A nanobody against an RpiR-type helix-turn-helix domain

The starting design is a nanobody modelled against a mostly helical patch of an HTH rpiR-type domain-containing protein from Bacillales, which it meets with all three CDRs and part of its framework. All the structures and binding effects described here come from calculation rather than experiment.

Target sequence: MSICESIKKRFIRLSKGQRRVAQFVLNDPSIVTTKIAAEVGKIAGVSESTVIRFCYAMDFAGYSELQRRMKEDLAYQK

Starting nanobody: QVQLVESGGGLVQPGRSLRLSCAASGYTLSIDLAAWYRQAPGKQRELVASIIGADYTIYADSVKGRFTISRDNGKNTVYLQMNSLKPEDTAVYYCNVGSGKYWGQGTQVTVSS

This is the structural model for those sequences.
Amino acid sequence: MSICESIKKRFIRLSKGQRRVAQFVLNDPSIVTTKIAAEVGKIAGVSESTVIRFCYAMDFAGYSELQRRMKEDLAYQK
Amino acid sequence: QVQLVESGGGLVQPGRSLRLSCAASGYTLSIDLAAWYRQAPGKQRELVASIIGADYTIYADSVKGRFTISRDNGKNTVYLQMNSLKPEDTAVYYCNVGSGKYWGQGTQVTVSS
């Protein structure tokens, strides 16, 4: 199951701020692979801490793991 | 196979309205995120609006209050209602689903006197 499919399945259970992060990531997953957590927070209009908690809600150890997994997913879709 | 067909573009005067449609086949829009992007000549493609679920919507600041994204699950179609159009809205508008995986061919919107 891809990262984006996992996000969609969990979407309703996320907090309001986490859902904003999720929706921007679903719109353009490359924001994860090319930007740091603080920049993603700025894009989504939430704190960096909210981006980190989103990663935990997706069962990742943090933002770096989300980045790595997303890079793998996007490379595989080529 | 997935097909996305945009329609509803055209040449209009400033202040007028257009409604864009994106009809999908081979893909169920009602359970996924759908988005409208636009690209003006010489510029990068930018997000205009997105919708997921019943009413989780996001809008670019430049269109907020003027554009409305919606969908009709019975027609497997997503819409962009564009009111109070301005010359800076001139662009090719693209429908996107599957988080960047599937794109339509685009529909031209030109806002000019």
């Amino acid at each position: 199951m891809s990262i984006c499919e996992s996000i969609k399945k969990r979407f309703i259970r996320l907090s309001k701020g986490q859902r904003r992060v999720a929706q921007f990531v679903l719109n353009d997953p490359s924001i994860v692979t090319t930007k740091i957590a603080a920049e993603v927070g700025k894009i989504a209009g939430v704190s960096e801490s909210t981006v980190i908690r989103f990663c935990y809600a997706m069962d990742f150890a943090g933002y770096s793991e989300l980045q790595r997994r997303m890079k793998e997913d996007l490379a595989y879709q080529k | 196979q997935v097909q996305l067909v945009e329609s509803g573009g055209g040449l209009v005067q400033p202040g007028r309205s257009l409604r864009l449609s994106c009809a999908a086949s081979g893909y169920t829009l009602s359970i996924d995120l759908a988005a409208w992007y636009r690209q003006a000549p010489g510029k990068q493609r930018e997000l205009v609006a997105s919708i997921i679920g019943a009413d989780y919507t996001i809008y670019a600041d430049s269109v907020k209050g003027r554009f409305t994204i919606s969908r009709d699950n019975g027609k497997n179609t997503v819409y962009l209602q564009m009111n109070s159009l301005k010359p800076e809205d001139t662009a090719v508008y693209y429908c996107n689903v599957g988080s960047g995986k599937y794109w339509g061919q685009g529909t031209q919107v030109t806002v000019s006197s």

Residues are numbered sequentially along each chain, not by an antibody scheme. The nanobody's CDR2 lies across the target's F11, I12, R19, Q23 and F24. CDR1 reaches K8, Q23, L26 and N27, while CDR3 meets L26 and P29. From the framework, L47 rests against the target's N27 and Y37 hydrogen-bonds to its backbone. Each substitution is made in the nanobody, and each design is compared with the parent, the best design up to that point.

The first design is Y56L in CDR2. The tyrosine lies against the target's F11, I12 and R19, and its backbone hydrogen-bonds to Q23. The substitution is predicted to be strongly deleterious, and no reliable binding mode emerges. Leucine could still offer the backbone bond, so the likelier loss is the broad ring, which suits both a hydrophobic patch and an arginine side chain.

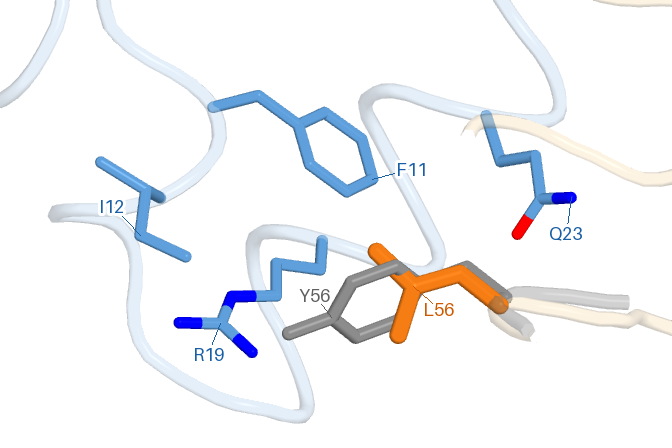
Y56L with the target's F11, I12, R19 and Q23, showing the old side chain in gray, the new one in orange and target residues in blue. Here and below, any dashes link polar atoms that lie close in one sampled model; a bond that most other predictions lack is treated as absent in the text.

D32E lengthens a CDR1 aspartate that rests against the target's K8 and forms a salt bridge with it. This design ranks worse. Glutamate keeps the salt bridge but loses the packing, which suggests that the shorter acid fits more snugly in this setting.

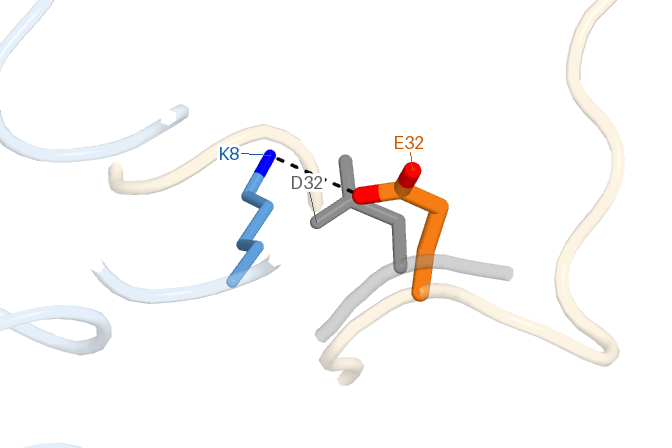
D32E beside the target's K8.

I51T changes a CDR2 residue that only grazes the target's Q23. It is expected to reduce affinity, and the complex can no longer be placed with confidence. So faint a contact hardly explains this; the isoleucine may instead support CDR2 from within the nanobody.

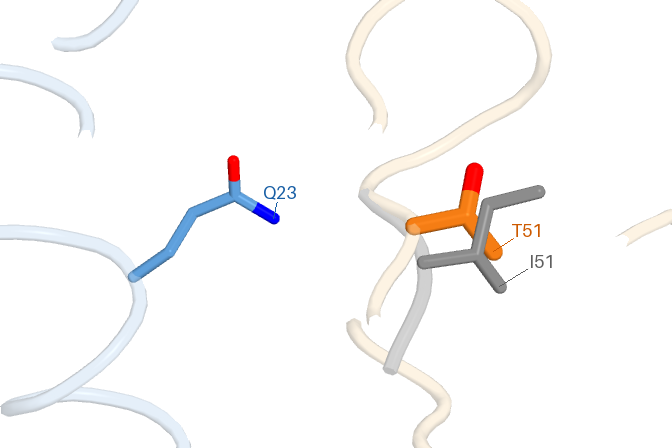
I51T near the target's Q23.

L33W, A35L and I58T come together. In the parent, L33 contacts the target's Q23, L26 and N27, A35 just brushes N27, and I58 sits on Q23 and F24. The combination is strongly disfavored by the calculation, which finds no convincing arrangement. Added bulk could crowd N27, and threonine offers F24 less hydrophobic surface, but the effects cannot be separated.

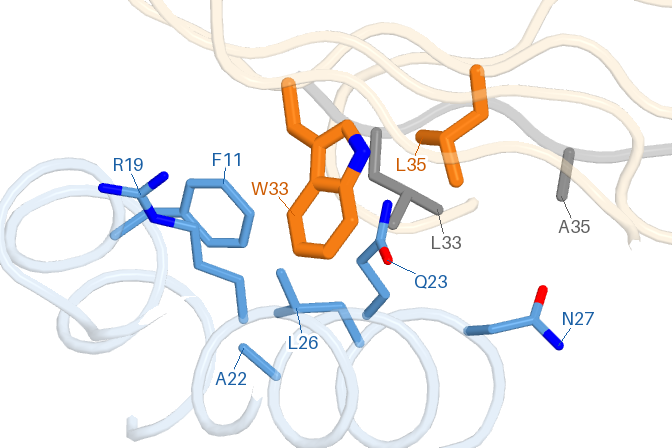
L33W and A35L with target residues including Q23, L26 and N27.

S99A removes a CDR3 hydroxyl. The serine hydrogen-bonds to the backbone of the target's L26 and touches P29. This design is predicted to bind worse, and its placement is uncertain. Alanine probably gives up the hydrogen bond while adding no surface in return.

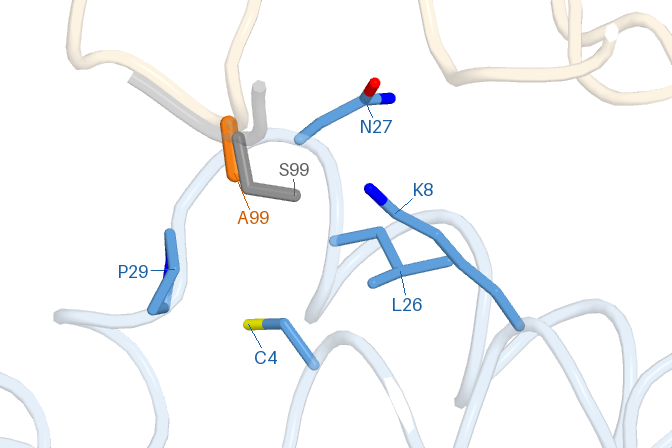
S99A with the target's C4, K8, L26, N27 and P29.

S50H replaces a CDR2 serine that hydrogen-bonds to the target's Q23 and N27. The design ranks far worse and yields no dependable model of the complex. Histidine can make hydrogen bonds too, but its ring is probably too large for the place a hydroxyl occupies beside these amides.

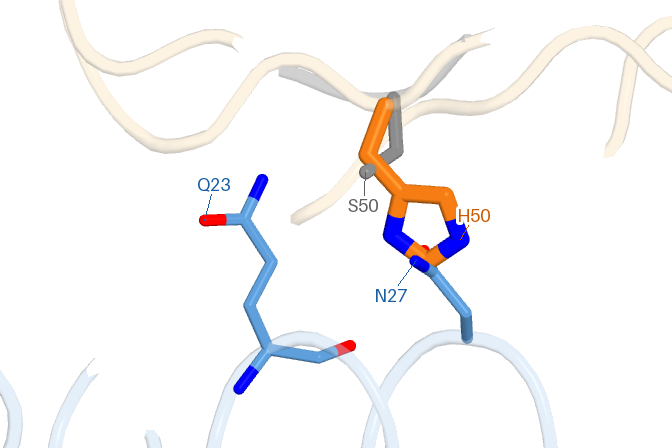
S50H, superposed on the parent's pose, with the target's Q23 and N27.

The next design combines D32E, G53L and S99E. D32 pairs with the target's K8, G53 in CDR2 has no lasting contact, and S99 meets the L26 backbone and P29. Together they are expected to enhance affinity, and this design becomes the parent. E32 keeps the salt bridge, L53 reaches the target's F11 and I12, and E99 trades the serine's contacts for packing on L26 and its own salt bridge to K8. Since D32E alone was disfavored, the gain plausibly comes from the added hydrophobic cover, the added acid or both.

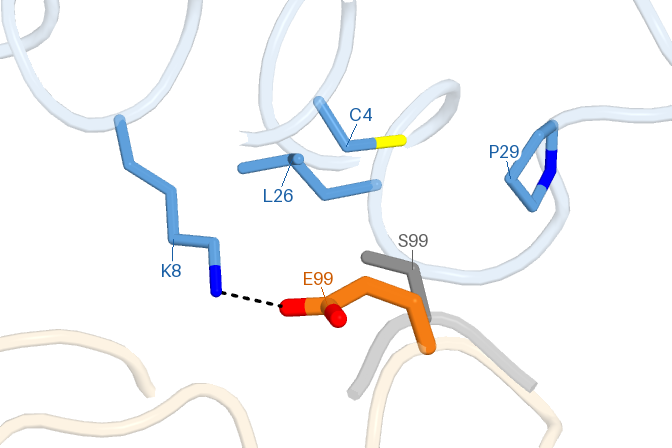
S99E with the target's C4, K8, L26 and P29.

L29G removes a CDR1 side chain that has no consistent contact with the target. It is predicted to be deleterious. The glycine makes no steady contact either, but elsewhere the nanobody's Y37 and L47 lose their hold on the target's N27, and E99 comes away from L26. The leucine may brace CDR1, so that removing it shifts the way the whole nanobody sits.

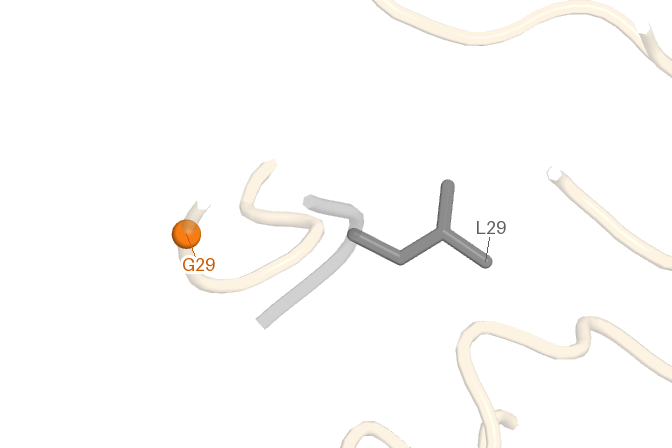
L29G, with the parent superposed on the new pose and no target residue near enough to draw.

I58R puts a long, charged side chain in place of the isoleucine lying on the target's Q23 and F24. The calculation strongly disfavors it and settles on no clear binding mode. Arginine is probably a poor substitute against the F24 ring, and it would bring positive charge toward the target's R19 and R20.

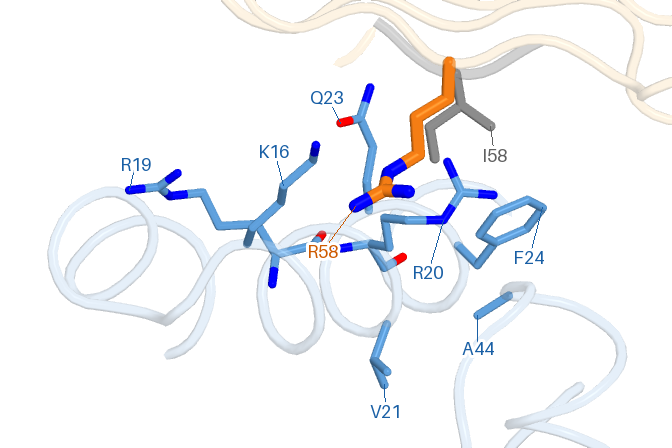
I58R, superposed on the parent's pose, with target residues including R19, R20, Q23 and F24.

A54K changes a CDR2 alanine that makes no regular contact with the target. This design ranks better and is carried forward as the parent. The lysine has no stable partner on the target either, so the contacts do not explain the gain.

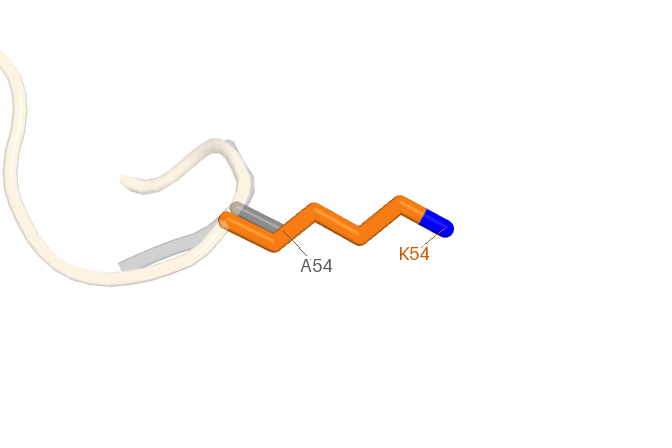
A54K, with no target residue near enough to draw.

S50T, Y56F and G100D are tried as a set. S50 hydrogen-bonds to the target's Q23 and N27, Y56 lies on F11 and R19 with its backbone bonded to Q23, and G100 in CDR3 skims N27. The design is predicted to bind far worse, with no trustworthy placement. Threonine's methyl could crowd the amides, phenylalanine lacks the tyrosine hydroxyl, and aspartate adds charge where there was no side chain. Any of these could be responsible.

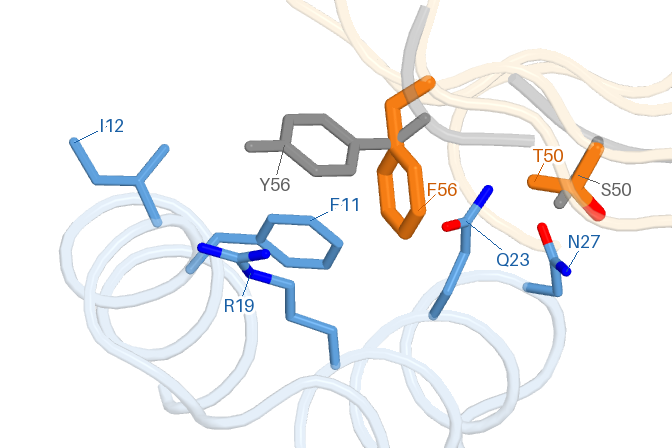
Y56F and S50T, superposed on the parent's pose, with the target's F11, I12, R19, Q23 and N27.

E99Y exchanges an acid for an aromatic ring. In the current parent, the glutamate touches the target's C4 and L26 and forms a salt bridge with K8. The substitution is predicted to be beneficial, and it joins the parent. Tyrosine spreads across the target's C4, E5, L26 and P29 and hydrogen-bonds to E5. That broader fit apparently outweighs both the lost salt bridge and a new close approach between like charges, the nanobody's E32 and the target's E5.

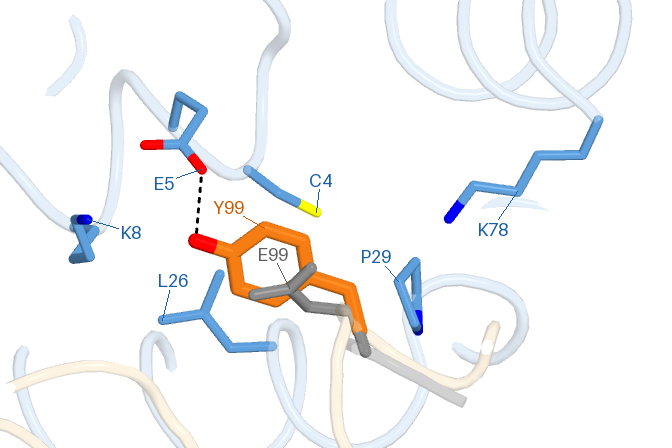
E99Y with target residues including C4, E5, K8, L26 and P29.

E32Q, L53I and I58H follow. E32 pairs with the target's K8 while lying near E5, L53 rests on F11, and I58 covers Q23 and F24. This combination is expected to reduce affinity greatly, and its binding mode is unresolved. Glutamine would relieve the repulsion from E5 but give up the remaining salt bridge to K8. The other substitutions reshape hydrophobic contacts, so no single one can be blamed.

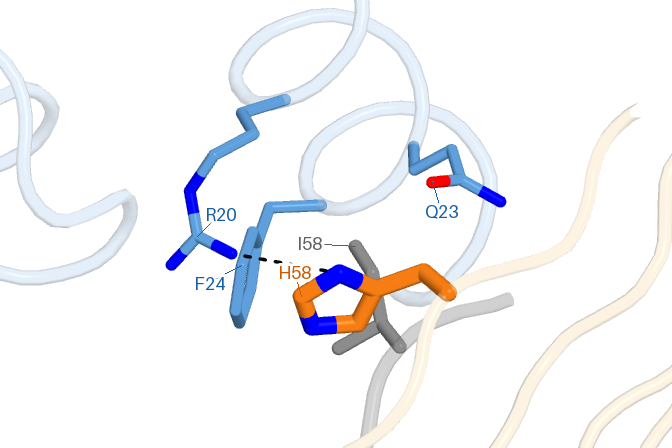
I58H with the target's R20, Q23 and F24.

I52H alters the CDR2 isoleucine that sits against the target's F11 and Q23. It ranks far worse, and no credible complex is found. A flat, polar ring probably cannot reproduce the fit of a branched hydrocarbon against F11.

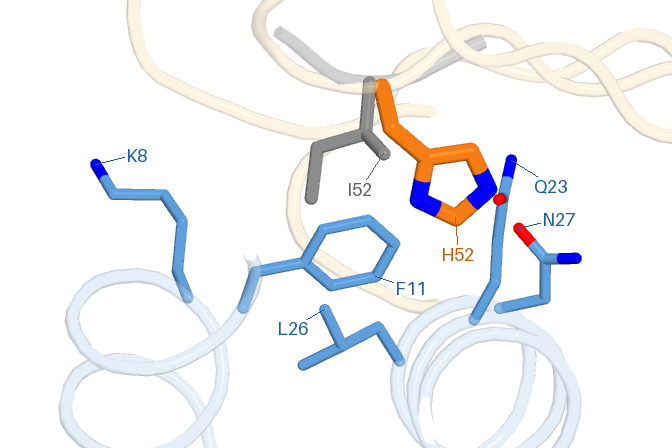
I52H, superposed on the parent's pose, with target residues including F11 and Q23.

L33Y enlarges the CDR1 leucine, which in this parent touches the target's L26 and N27. The substitution is predicted to be highly deleterious, leaving the nanobody without a well-defined position. There may be too little room for a ring here, which would also fit the earlier combination containing L33W.

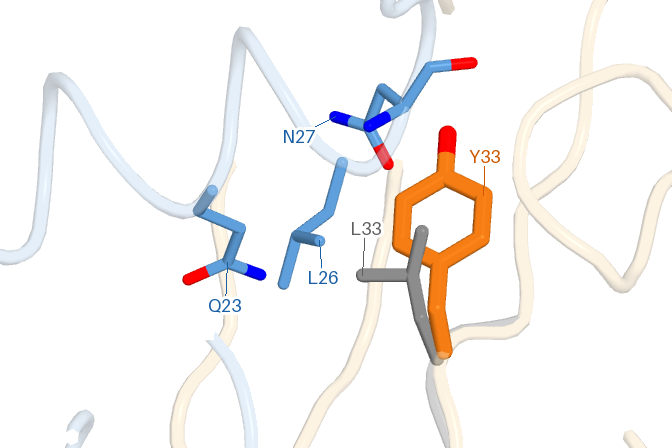
L33Y, superposed on the parent's pose, with the target's Q23, L26 and N27.

E32D, L33V and Y99A each shorten a side chain. E32 pairs with the target's K8 near E5, L33 meets L26 and N27, and Y99 spans C4, E5, L26 and P29. The design is predicted to bind much worse. D32 keeps the salt bridge, packs against K8 and avoids E5, and V33 retains the leucine's partners. A99, however, touches only P29 and has no hydrogen bond to E5. Losing the tyrosine is therefore the likeliest cause, though this design does not isolate it.

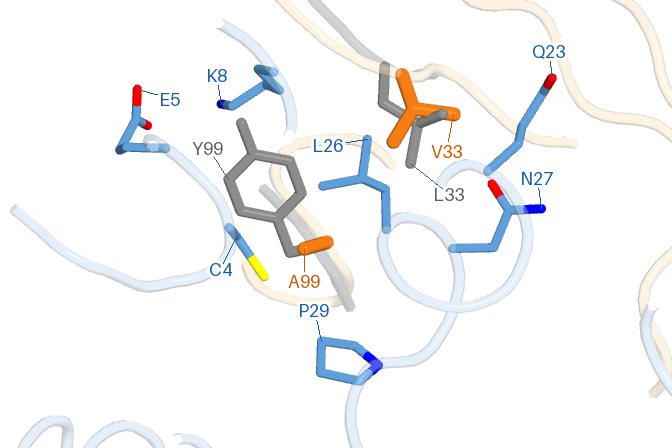
Y99A and L33V with target residues including C4, E5, L26, N27 and P29.

L53D, I58V and Y99R alter the leucine on the target's F11, the isoleucine on Q23 and F24, and the tyrosine that lies over C4, L26 and P29 and bonds to E5. The set is heavily disfavored by the calculation, and the complex is poorly defined. Aspartate is an unlikely partner for F11, valine offers F24 less surface, and arginine would bring a like charge near K8, but their shares of the loss are unknown.

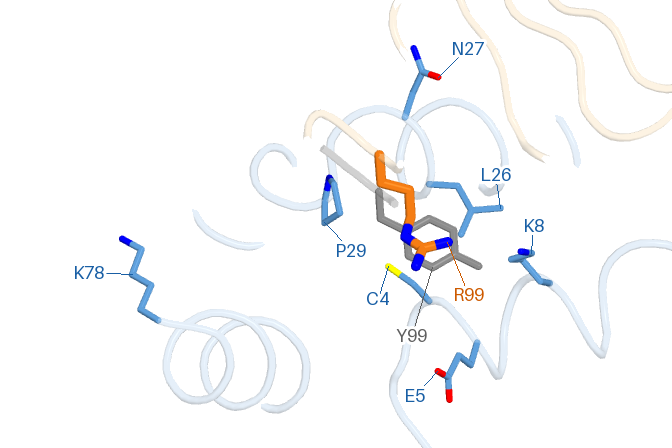
Y99R with target residues including C4, E5, K8, L26 and P29.

The best design overall is thus the parent established by E99Y. Relative to the start, it carries D32E, G53L, A54K and S99Y. It ranks far better than the starting design, and its interface is predicted with confidence.

Final nanobody: QVQLVESGGGLVQPGRSLRLSCAASGYTLSIELAAWYRQAPGKQRELVASIILKDYTIYADSVKGRFTISRDNGKNTVYLQMNSLKPEDTAVYYCNVGYGKYWGQGTQVTVSS

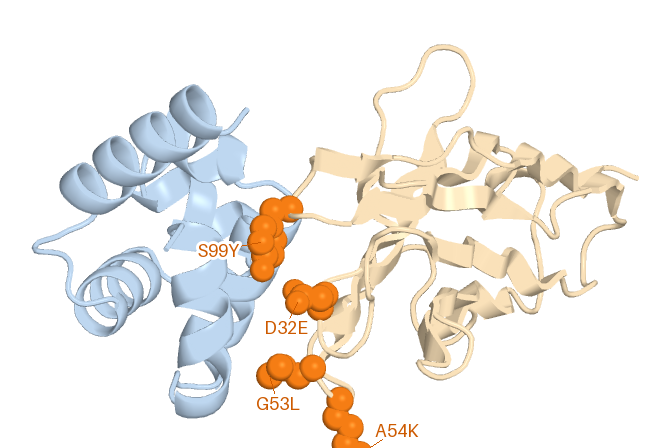
The final complex, with the target in pale blue, the nanobody in pale orange and the side chains that differ from the start as orange spheres.

The predictions favor a binder that covers the target's F11, I12 and F24 with hydrophobic side chains while satisfying the amides of Q23 and N27. In this nanobody, that means tyrosine at 56, isoleucines at 52 and 58, a small serine at 50 and leucine at 33, with framework Y37 and L47 also meeting N27. Leucine at 53 adds cover on F11, although it was never tested alone. At 99, the favored residue is tyrosine, which lies over the target's C4, L26 and P29 and hydrogen-bonds to E5. An acid at 32 pairs with the target's K8, with no evidence that glutamate is better than aspartate. Lysine at 54 is favored for reasons the contacts do not reveal.

The calculations argue against rings at the nanobody's positions 33 and 50, histidine at 52, arginine at 58, leucine at 56 and alanine at 99. They also favor keeping its L29 and I51, which hardly meet the target but may hold the binding loops in shape.